User: The target is a DUF3168 domain-containing protein from Pseudomonas, and the binder is an 83-residue minibinder.

Target sequence: MSRSLCLTREYLGVTTRIECAVLPLAGDQGLWTLICIAGMSARQPSAIKAQGPFHGPLVVEEILDEIAESLAGQGYGACNEPLIWRVHAQAELRRLNGDSGHSRVVHLSWPES

Starting binder: VRLFAGYRFARELLERFARELDRLVRESEGLSAEEVRRRAARFAARAEREIAREPSERRRARGRFLLFLQLVILEEYLEARER

Co-folded model of the target and the binder:
């Protein structure tokens, strides 16, 4: 039930690519995240951001829909190409699930006590 | 009906983000990269405070992603320009 999105825009001689994915978090607790990856080239992303956890995929898909609508208003169009940053999204998902040793956690873990 | 007012406010905020960052890109041709970054940082700080006032986590998350994306795009443009 995962959803993803690829958008591109050409502006000022630069092609911007944005890939987003709605992904479940480990543990089968009904928690989900949205991972957004952005860059100026088709080879390596410049940055990645994740937000969550959210309860269930529907709220995350609504966020993605709203982001897609806003980006379309800024001239972004759908890309027909396969996703090229899926490995980066999976690596970020593993970090959110606690496989990495850093707490750049953006809303992932609790309780905090 | 504060929730509905908050929804309309969030839409206006996002439109303002897009206009401000697009303006910075257009104006960057007459400014040093350092000056453009300073202007973007001030806008981002204000935008983050406004995003934090959004009534729902969904709208806050949307705002943070859009701000993040615009700032990344601006930085990549500035770096490419310097070559």
């Amino acid at each position: 039930m995962s959803r993803s999105l690829c958008l591109t825009r050409e502006y000022l001689g630069v092609t911007t690519r944005i890939e987003c994915a709605v992904l479940p978090l480990a543990g089968d607790q009904g928690l989900w995240t949205l991972i957004c990856i952005a860059g100026m080239s088709a080879r390596q992303p410049s940055a990645i951001k994740a937000q969550g956890p959210f309860h269930g995929p529907l709220v995350v898909e609504e966020i993605l829909d709203e982001i897609a609508e806003s980006l379309a208003g800024q001239g972004y169009g759908a890309c027909n190409e396969p996703l090229i940053w899926r490995v980066h999204a999976q690596a970020e998902l593993r970090r959110l699930n606690g496989d990495s040793g850093h707490s750049r956690v953006v809303h992932l873990s609790w309780p905090e006590s | 009906v504060r929730l509905f007012a908050g929804y309309r406010f969030a839409r206006e905020l996002l439109e303002r983000f897009a206009r401000e960052l697009d303006r910075l890109v257009r104006e960057s041709e007459g400014l040093s990269a350092e000056e453009v970054r300073r202007r973007a940082a001030r806008f981002a700080a204000r935008a983050e405070r406004e995003i934090a006032r959004e009534p729902s986590e969904r709208r806050r998350a949307r705002g943070r992603f859009l701000l993040f994306l615009q700032l990344v795009i601006l930085e990549e443009y500035l770096e490419a320009r310097e070559r």

Where does the binder sit?

Advisor: It covers a site where a target helix, carrying E62, E66, I67, S70, L71 and Q74, meets strands carrying I18, C36 and A47 to K49. Every structure and binding outcome here is computed rather than measured.

User: What does F68V do? Binder F68, in helix 3, rests against target A47, I48 and K49.

Advisor: Predicted affinity decreases, and the candidate has no reliable placement on the target. Valine is probably too short to cover the strand as the ring does.

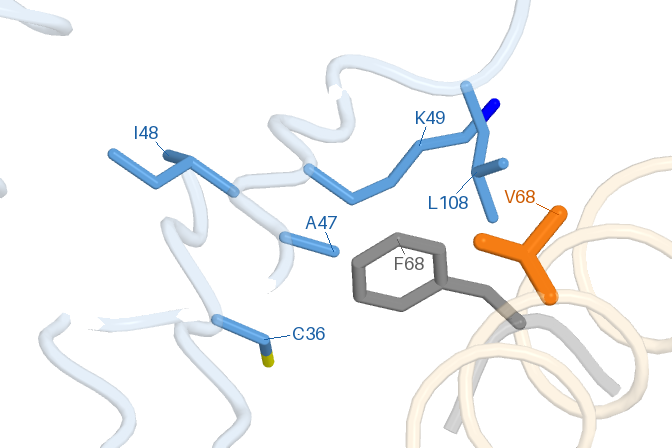
F68V is shown with the old side chain gray, the new one orange, and target residues, including A47, I48 and K49, blue. Dashes in these pictures mark polar contacts in a single prediction; the description keeps to bonds found in a majority of the models.

User: What about R64H/F68I? Besides replacing that ring, it changes binder R64, which grazes target K49 and Q51.

Advisor: Computed binding goes down, with no dependable pose. Isoleucine may be a poor substitute for a flat ring, though the two edits cannot be separated.

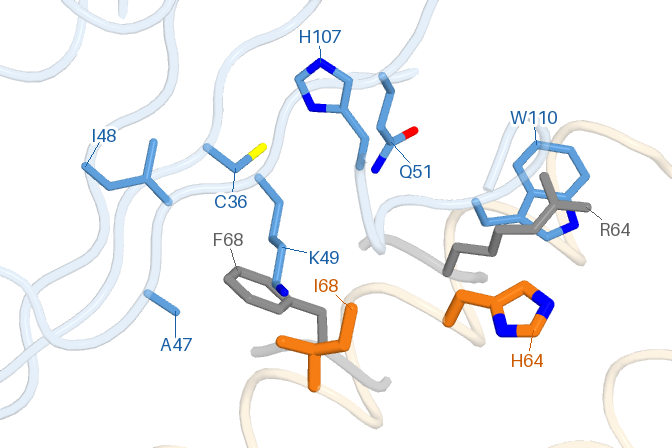
R64H/F68I appears beside target A47, I48, K49 and Q51.

User: And L69P? This helix 3 leucine touches target I18 and L71.

Advisor: Predicted affinity is lower, and the binder's placement is uncertain. Proline lacks a backbone hydrogen-bond donor, so it likely distorts the helix while also removing hydrophobic bulk.

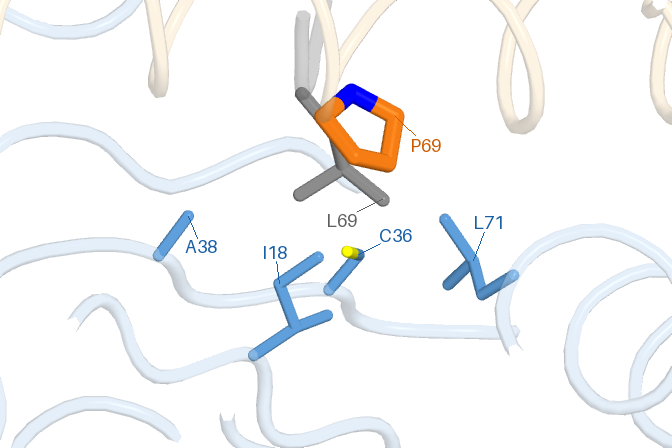
L69P is shown among target I18, C36, A38 and L71.

User: How does F68A fare, trimming the ring that lies on target A47 to K49?

Advisor: Computed binding goes down, and no trustworthy pose emerges. A methyl group presumably leaves most of that surface uncovered.

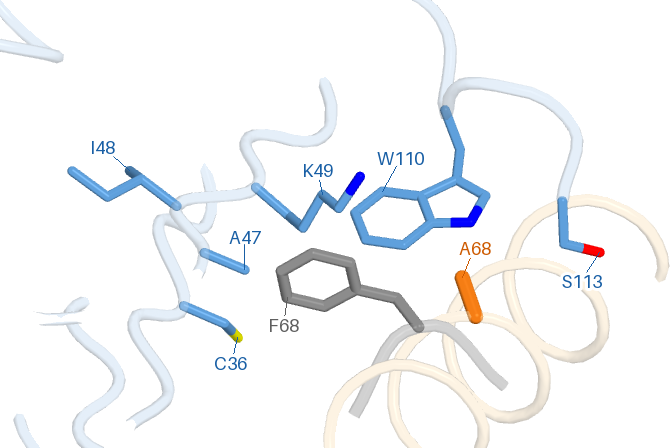
F68A appears with target C36, A47, I48 and K49.

User: Consider R58Y/F68E/I73D. Along with the ring, it replaces binder R58, which touches target V59 and I63 and forms salt bridges with E62 and E66, and binder I73, which skims target T16, M40 and Y76.

Advisor: Predicted affinity decreases, so the start remains the parent sequence. The pose is unresolved. Putting acids in place of hydrophobic residues and removing the arginine could each be costly.

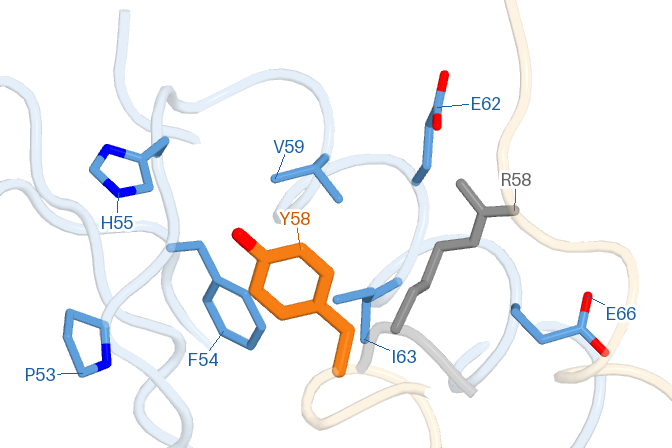
R58Y is shown near target V59, E62, I63 and E66.

User: What happens with L74Q? Binder L74, in helix 3, makes no consistent target contact.

Advisor: Predicted affinity increases, and this candidate becomes the parent sequence. The glutamine makes no consistent contact either, so the contacts do not explain the gain.

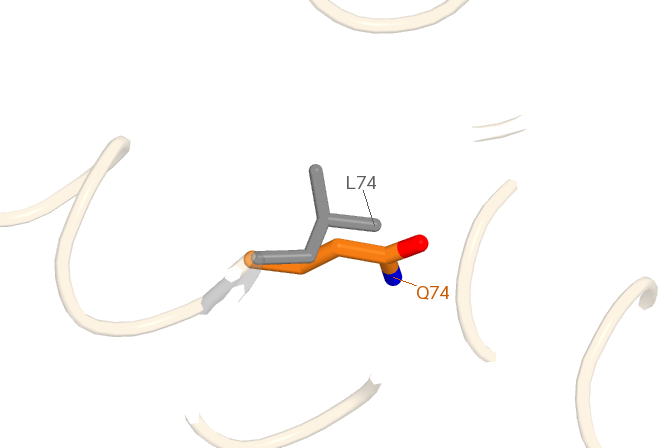
L74Q is shown with no target residue close enough to draw.

User: And L66A? In this parent sequence, binder L66 leans from helix 3 onto target L71.

Advisor: Computed binding goes down. Alanine loses that contact, while binder R64 gains a hydrogen bond to target Q51 and binder R58 leaves target V59. Position 66 seems to need more reach.

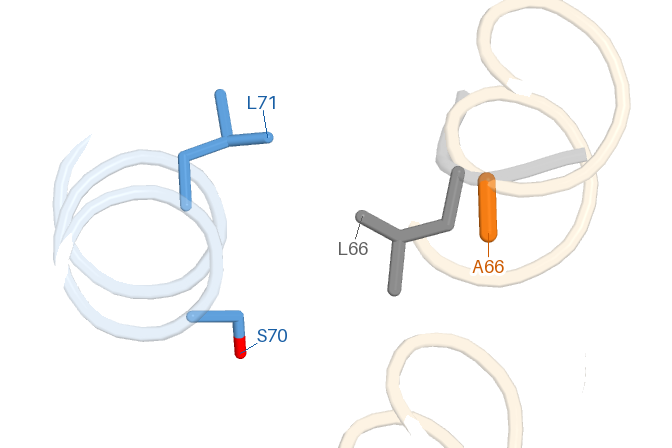
L66A appears opposite target S70 and L71.

User: What does R58Y do alone, replacing the arginine paired with target E62 and E66?

Advisor: Predicted affinity is lower, and the complex has no reliable arrangement. Neutral tyrosine cannot form salt bridges, which suggests that positive charge matters beside this acidic patch.

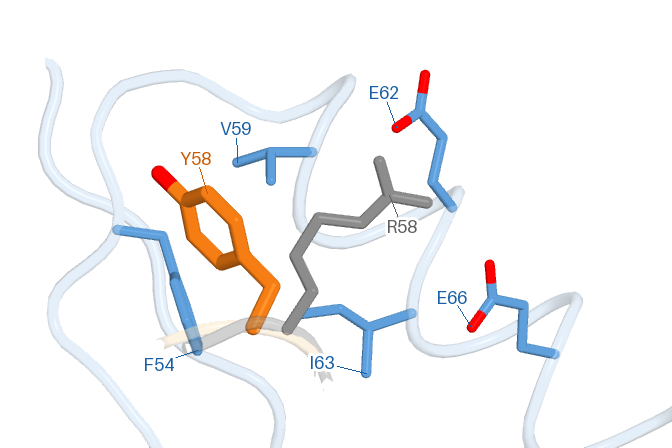
R58Y is drawn with target F54, V59, E62, I63 and E66.

User: How about F68W? Binder F68 now touches target C36 and A38 as well as A47 to K49.

Advisor: Computed binding goes up, and the edit is carried forward. Tryptophan meets the same residues, and its broader ring probably covers them more fully. Elsewhere, binder R26 gains a hydrogen bond to target Y11, and binder V25 leaves target L12.

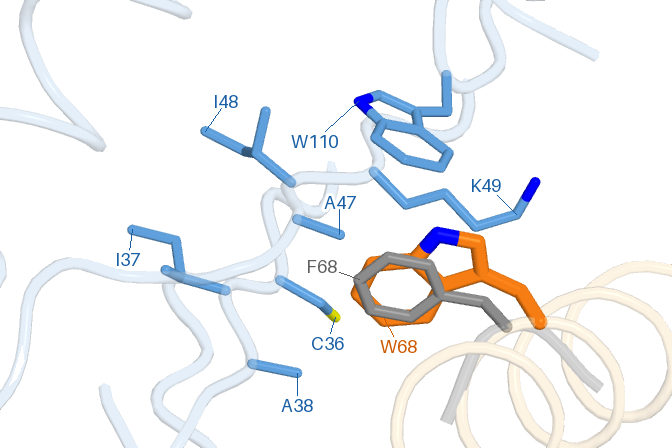
F68W is shown against target C36, A38, A47, I48 and K49.

User: What of R62I/I73V, both in helix 3? Binder R62 touches target E66 and I67, forming a salt bridge with E66, and binder I73 touches target T16.

Advisor: Predicted affinity is higher, and both edits join the parent sequence. Each new residue keeps its predecessor's partners, though the salt bridge is gone. Binder Y7 now reaches target E66 and E69, and binder L14 reaches target L71. Smaller side chains may let the binder settle differently, but neither edit can be credited alone.

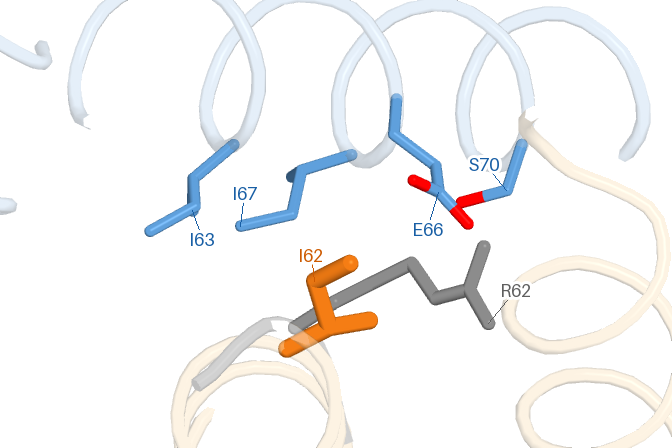
R62I appears beside target I63, E66, I67 and S70.

User: And L66F/W68F? Binder L66 now only brushes target S70, while binder W68 covers target C36 to A38 and A47 to K49.

Advisor: Predicted affinity increases, making this the parent sequence. Binder F66 reaches target I67 and L71, and binder F68 retains the strand contacts. Better packing against the target helix plausibly outweighs the smaller ring at 68, though L66F is not tested alone.

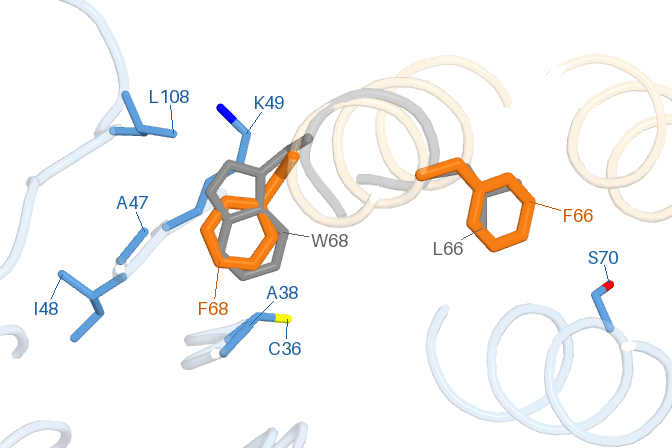
L66F/W68F is shown with target C36, A38, A47, K49 and S70.

User: Take F66V/F68W/E76S. It changes both of those rings and binder E76, which hydrogen-bonds to target T16 and the M40 backbone and touches G39.

Advisor: Computed binding goes down sharply. Binder V66 has no lasting contact, S76 keeps only a touch on target M40, and the tryptophan still covers the strands. Since F68W helps on its own earlier, the two shortened side chains are the likelier cause.

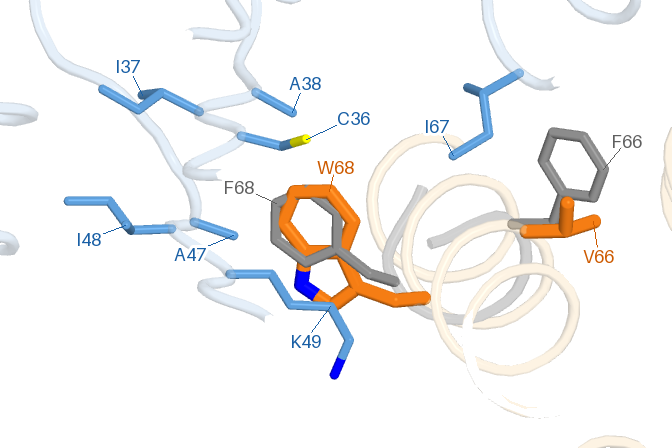
F66V/F68W appears with target C36, A38, A47, K49 and I67.

User: What about Y7H/F65D? Binder Y7, in a loop, lies against target E66 and E69, and binder F65 sits among target I18, C36, I67 and L71.

Advisor: Predicted affinity is far lower. The histidine hydrogen-bonds to target E66, while the aspartate touches target K49 and I67 and hydrogen-bonds to Q51. These bonds probably cannot repay the cost of replacing a ring with a charge in a hydrophobic pocket, although Y7H may contribute.

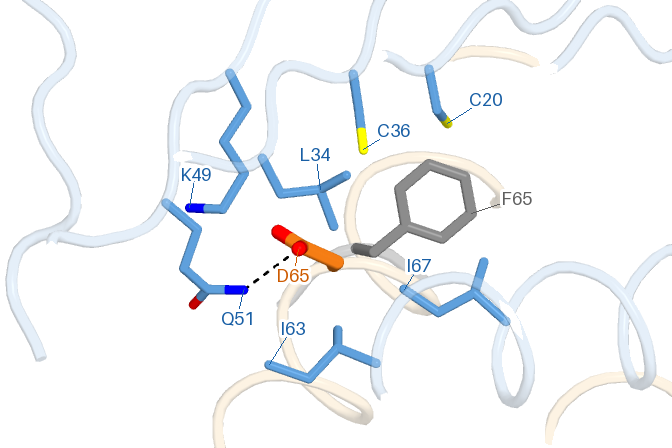
F65D is shown among target C36, K49, Q51 and I67.

User: How does A10S/E76Q do? Binder A10, in helix 1, touches target E66, and binder E76 has its bonds to target T16 and M40.

Advisor: Predicted affinity is about the same, so the parent sequence stays. Serine adds a hydrogen bond to target E66, and glutamine bonds to target T16 and the G39 backbone. Length and hydrogen bonding may matter more than charge at 76.

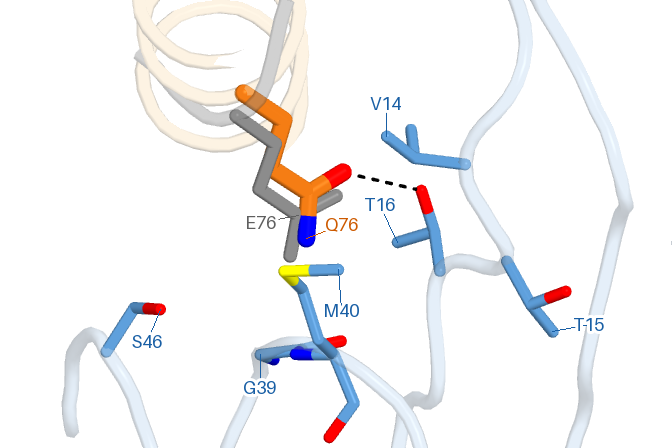
E76Q appears near target V14, T16, G39 and M40.

User: And L14G/F68W/Q74L? Binder L14, in helix 1, touches target S70, L71 and Q74. Binder F68 covers the strands, and the binder's own Q74 has no regular partner.

Advisor: Computed binding goes up, and all three edits are kept. The glycine backbone hydrogen-bonds to target Q74, tryptophan keeps the strand contacts, and binder L74 still has no regular partner. The backbone of binder A10 also bonds to target S70. Helix 1 may approach more closely without the leucine, but the larger ring could also explain the gain.

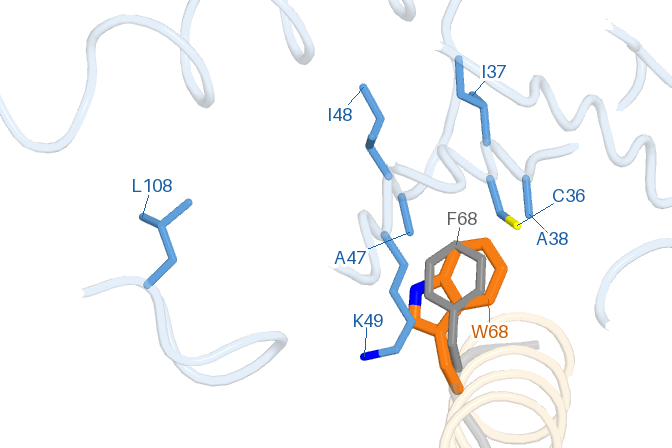
F68W is drawn against target C36 to A38 and A47 to K49.

User: What does E15Y do? Binder E15, in helix 1, makes only glancing contact with target Q74.

Advisor: Computed binding is essentially unchanged, and the edit is not kept. Tyrosine merely grazes target S70 and Q74, suggesting a peripheral position.

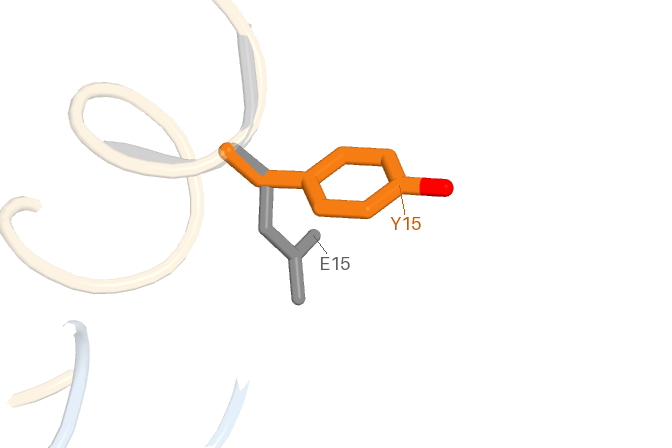
E15Y is shown without target residues, as none is near enough to draw.

User: And I62F? Binder I62 currently rests on target E66.

Advisor: Predicted affinity decreases greatly. Phenylalanine touches target I63, E66 and I67, but binder E57 and A61 both lose target F54. The rigid ring may lever this end of helix 3 away, gaining local contacts at the expense of overall fit.

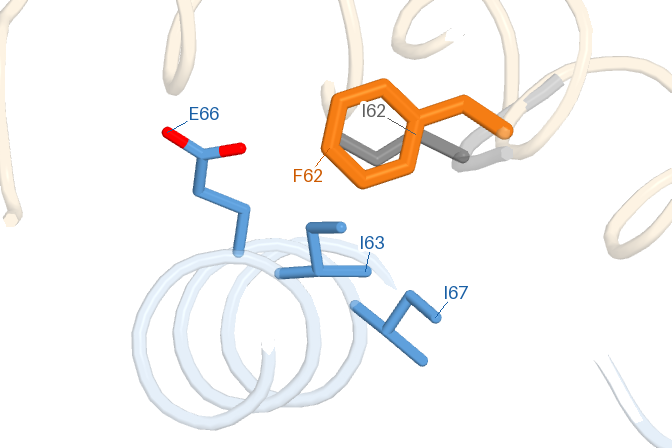
I62F appears beside target I63, E66 and I67.

User: What about R2L/A10M? Binder R2, in a loop, touches target E62 and forms a salt bridge with D65. Binder A10 touches target E66 and bonds through its backbone to S70.

Advisor: Predicted affinity is much lower. Leucine finds no stable partner, methionine only skims target E66 and S70, and binder G14 loses its bond to target Q74. Both the lost charge pair and crowding under helix 1 are plausible causes.

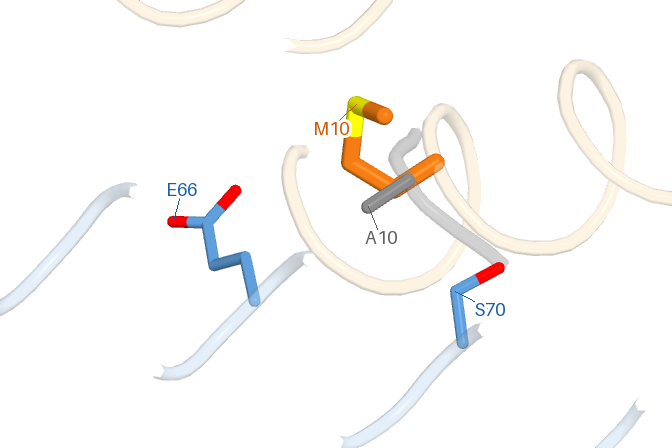
A10M is shown next to target E66 and S70.

User: Which candidate is best overall?

Advisor: It is the one carrying L14G/R62I/L66F/F68W/I73V relative to the start, with position 74 back to leucine. Its predicted affinity is far higher than the start's, and its interface is modelled with confidence.

Final binder: VRLFAGYRFARELGERFARELDRLVRESEGLSAEEVRRRAARFAARAEREIAREPSERRRAIGRFFLWLQLVVLEEYLEARER

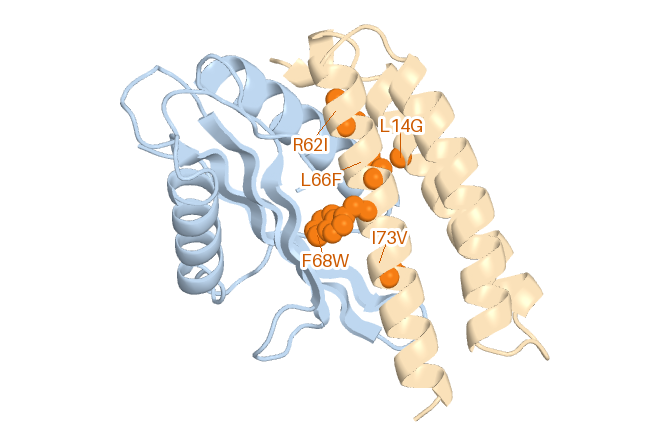
The final complex shows the target in pale blue, the binder in pale orange, and side chains that differ from the start as orange spheres.

User: So what does this target want from a binder?

Advisor: The predictions favor a hydrophobic face on an unbroken helix 3. Binder F65 fills the pocket between the target's helix and strands, binder F66 meets target I67 and L71, and binder L69 meets target I18. Position 68 needs an aromatic ring over the strands, with tryptophan ahead in the direct comparison.

Around that core, they favor arginines at binder 2 and 58 facing the acidic target helix, and a long hydrogen-bonding side chain at 76. Isoleucine suits 62, and small residues suit 10 and 14, where the binder backbone bonds to the target. Apart from 58 and the comparison with phenylalanine at 62, these preferences rest on combined edits.

They disfavor proline at 69, small side chains at 66 or 68, tyrosine at 58, phenylalanine at 62 and, less directly, acids in the hydrophobic core.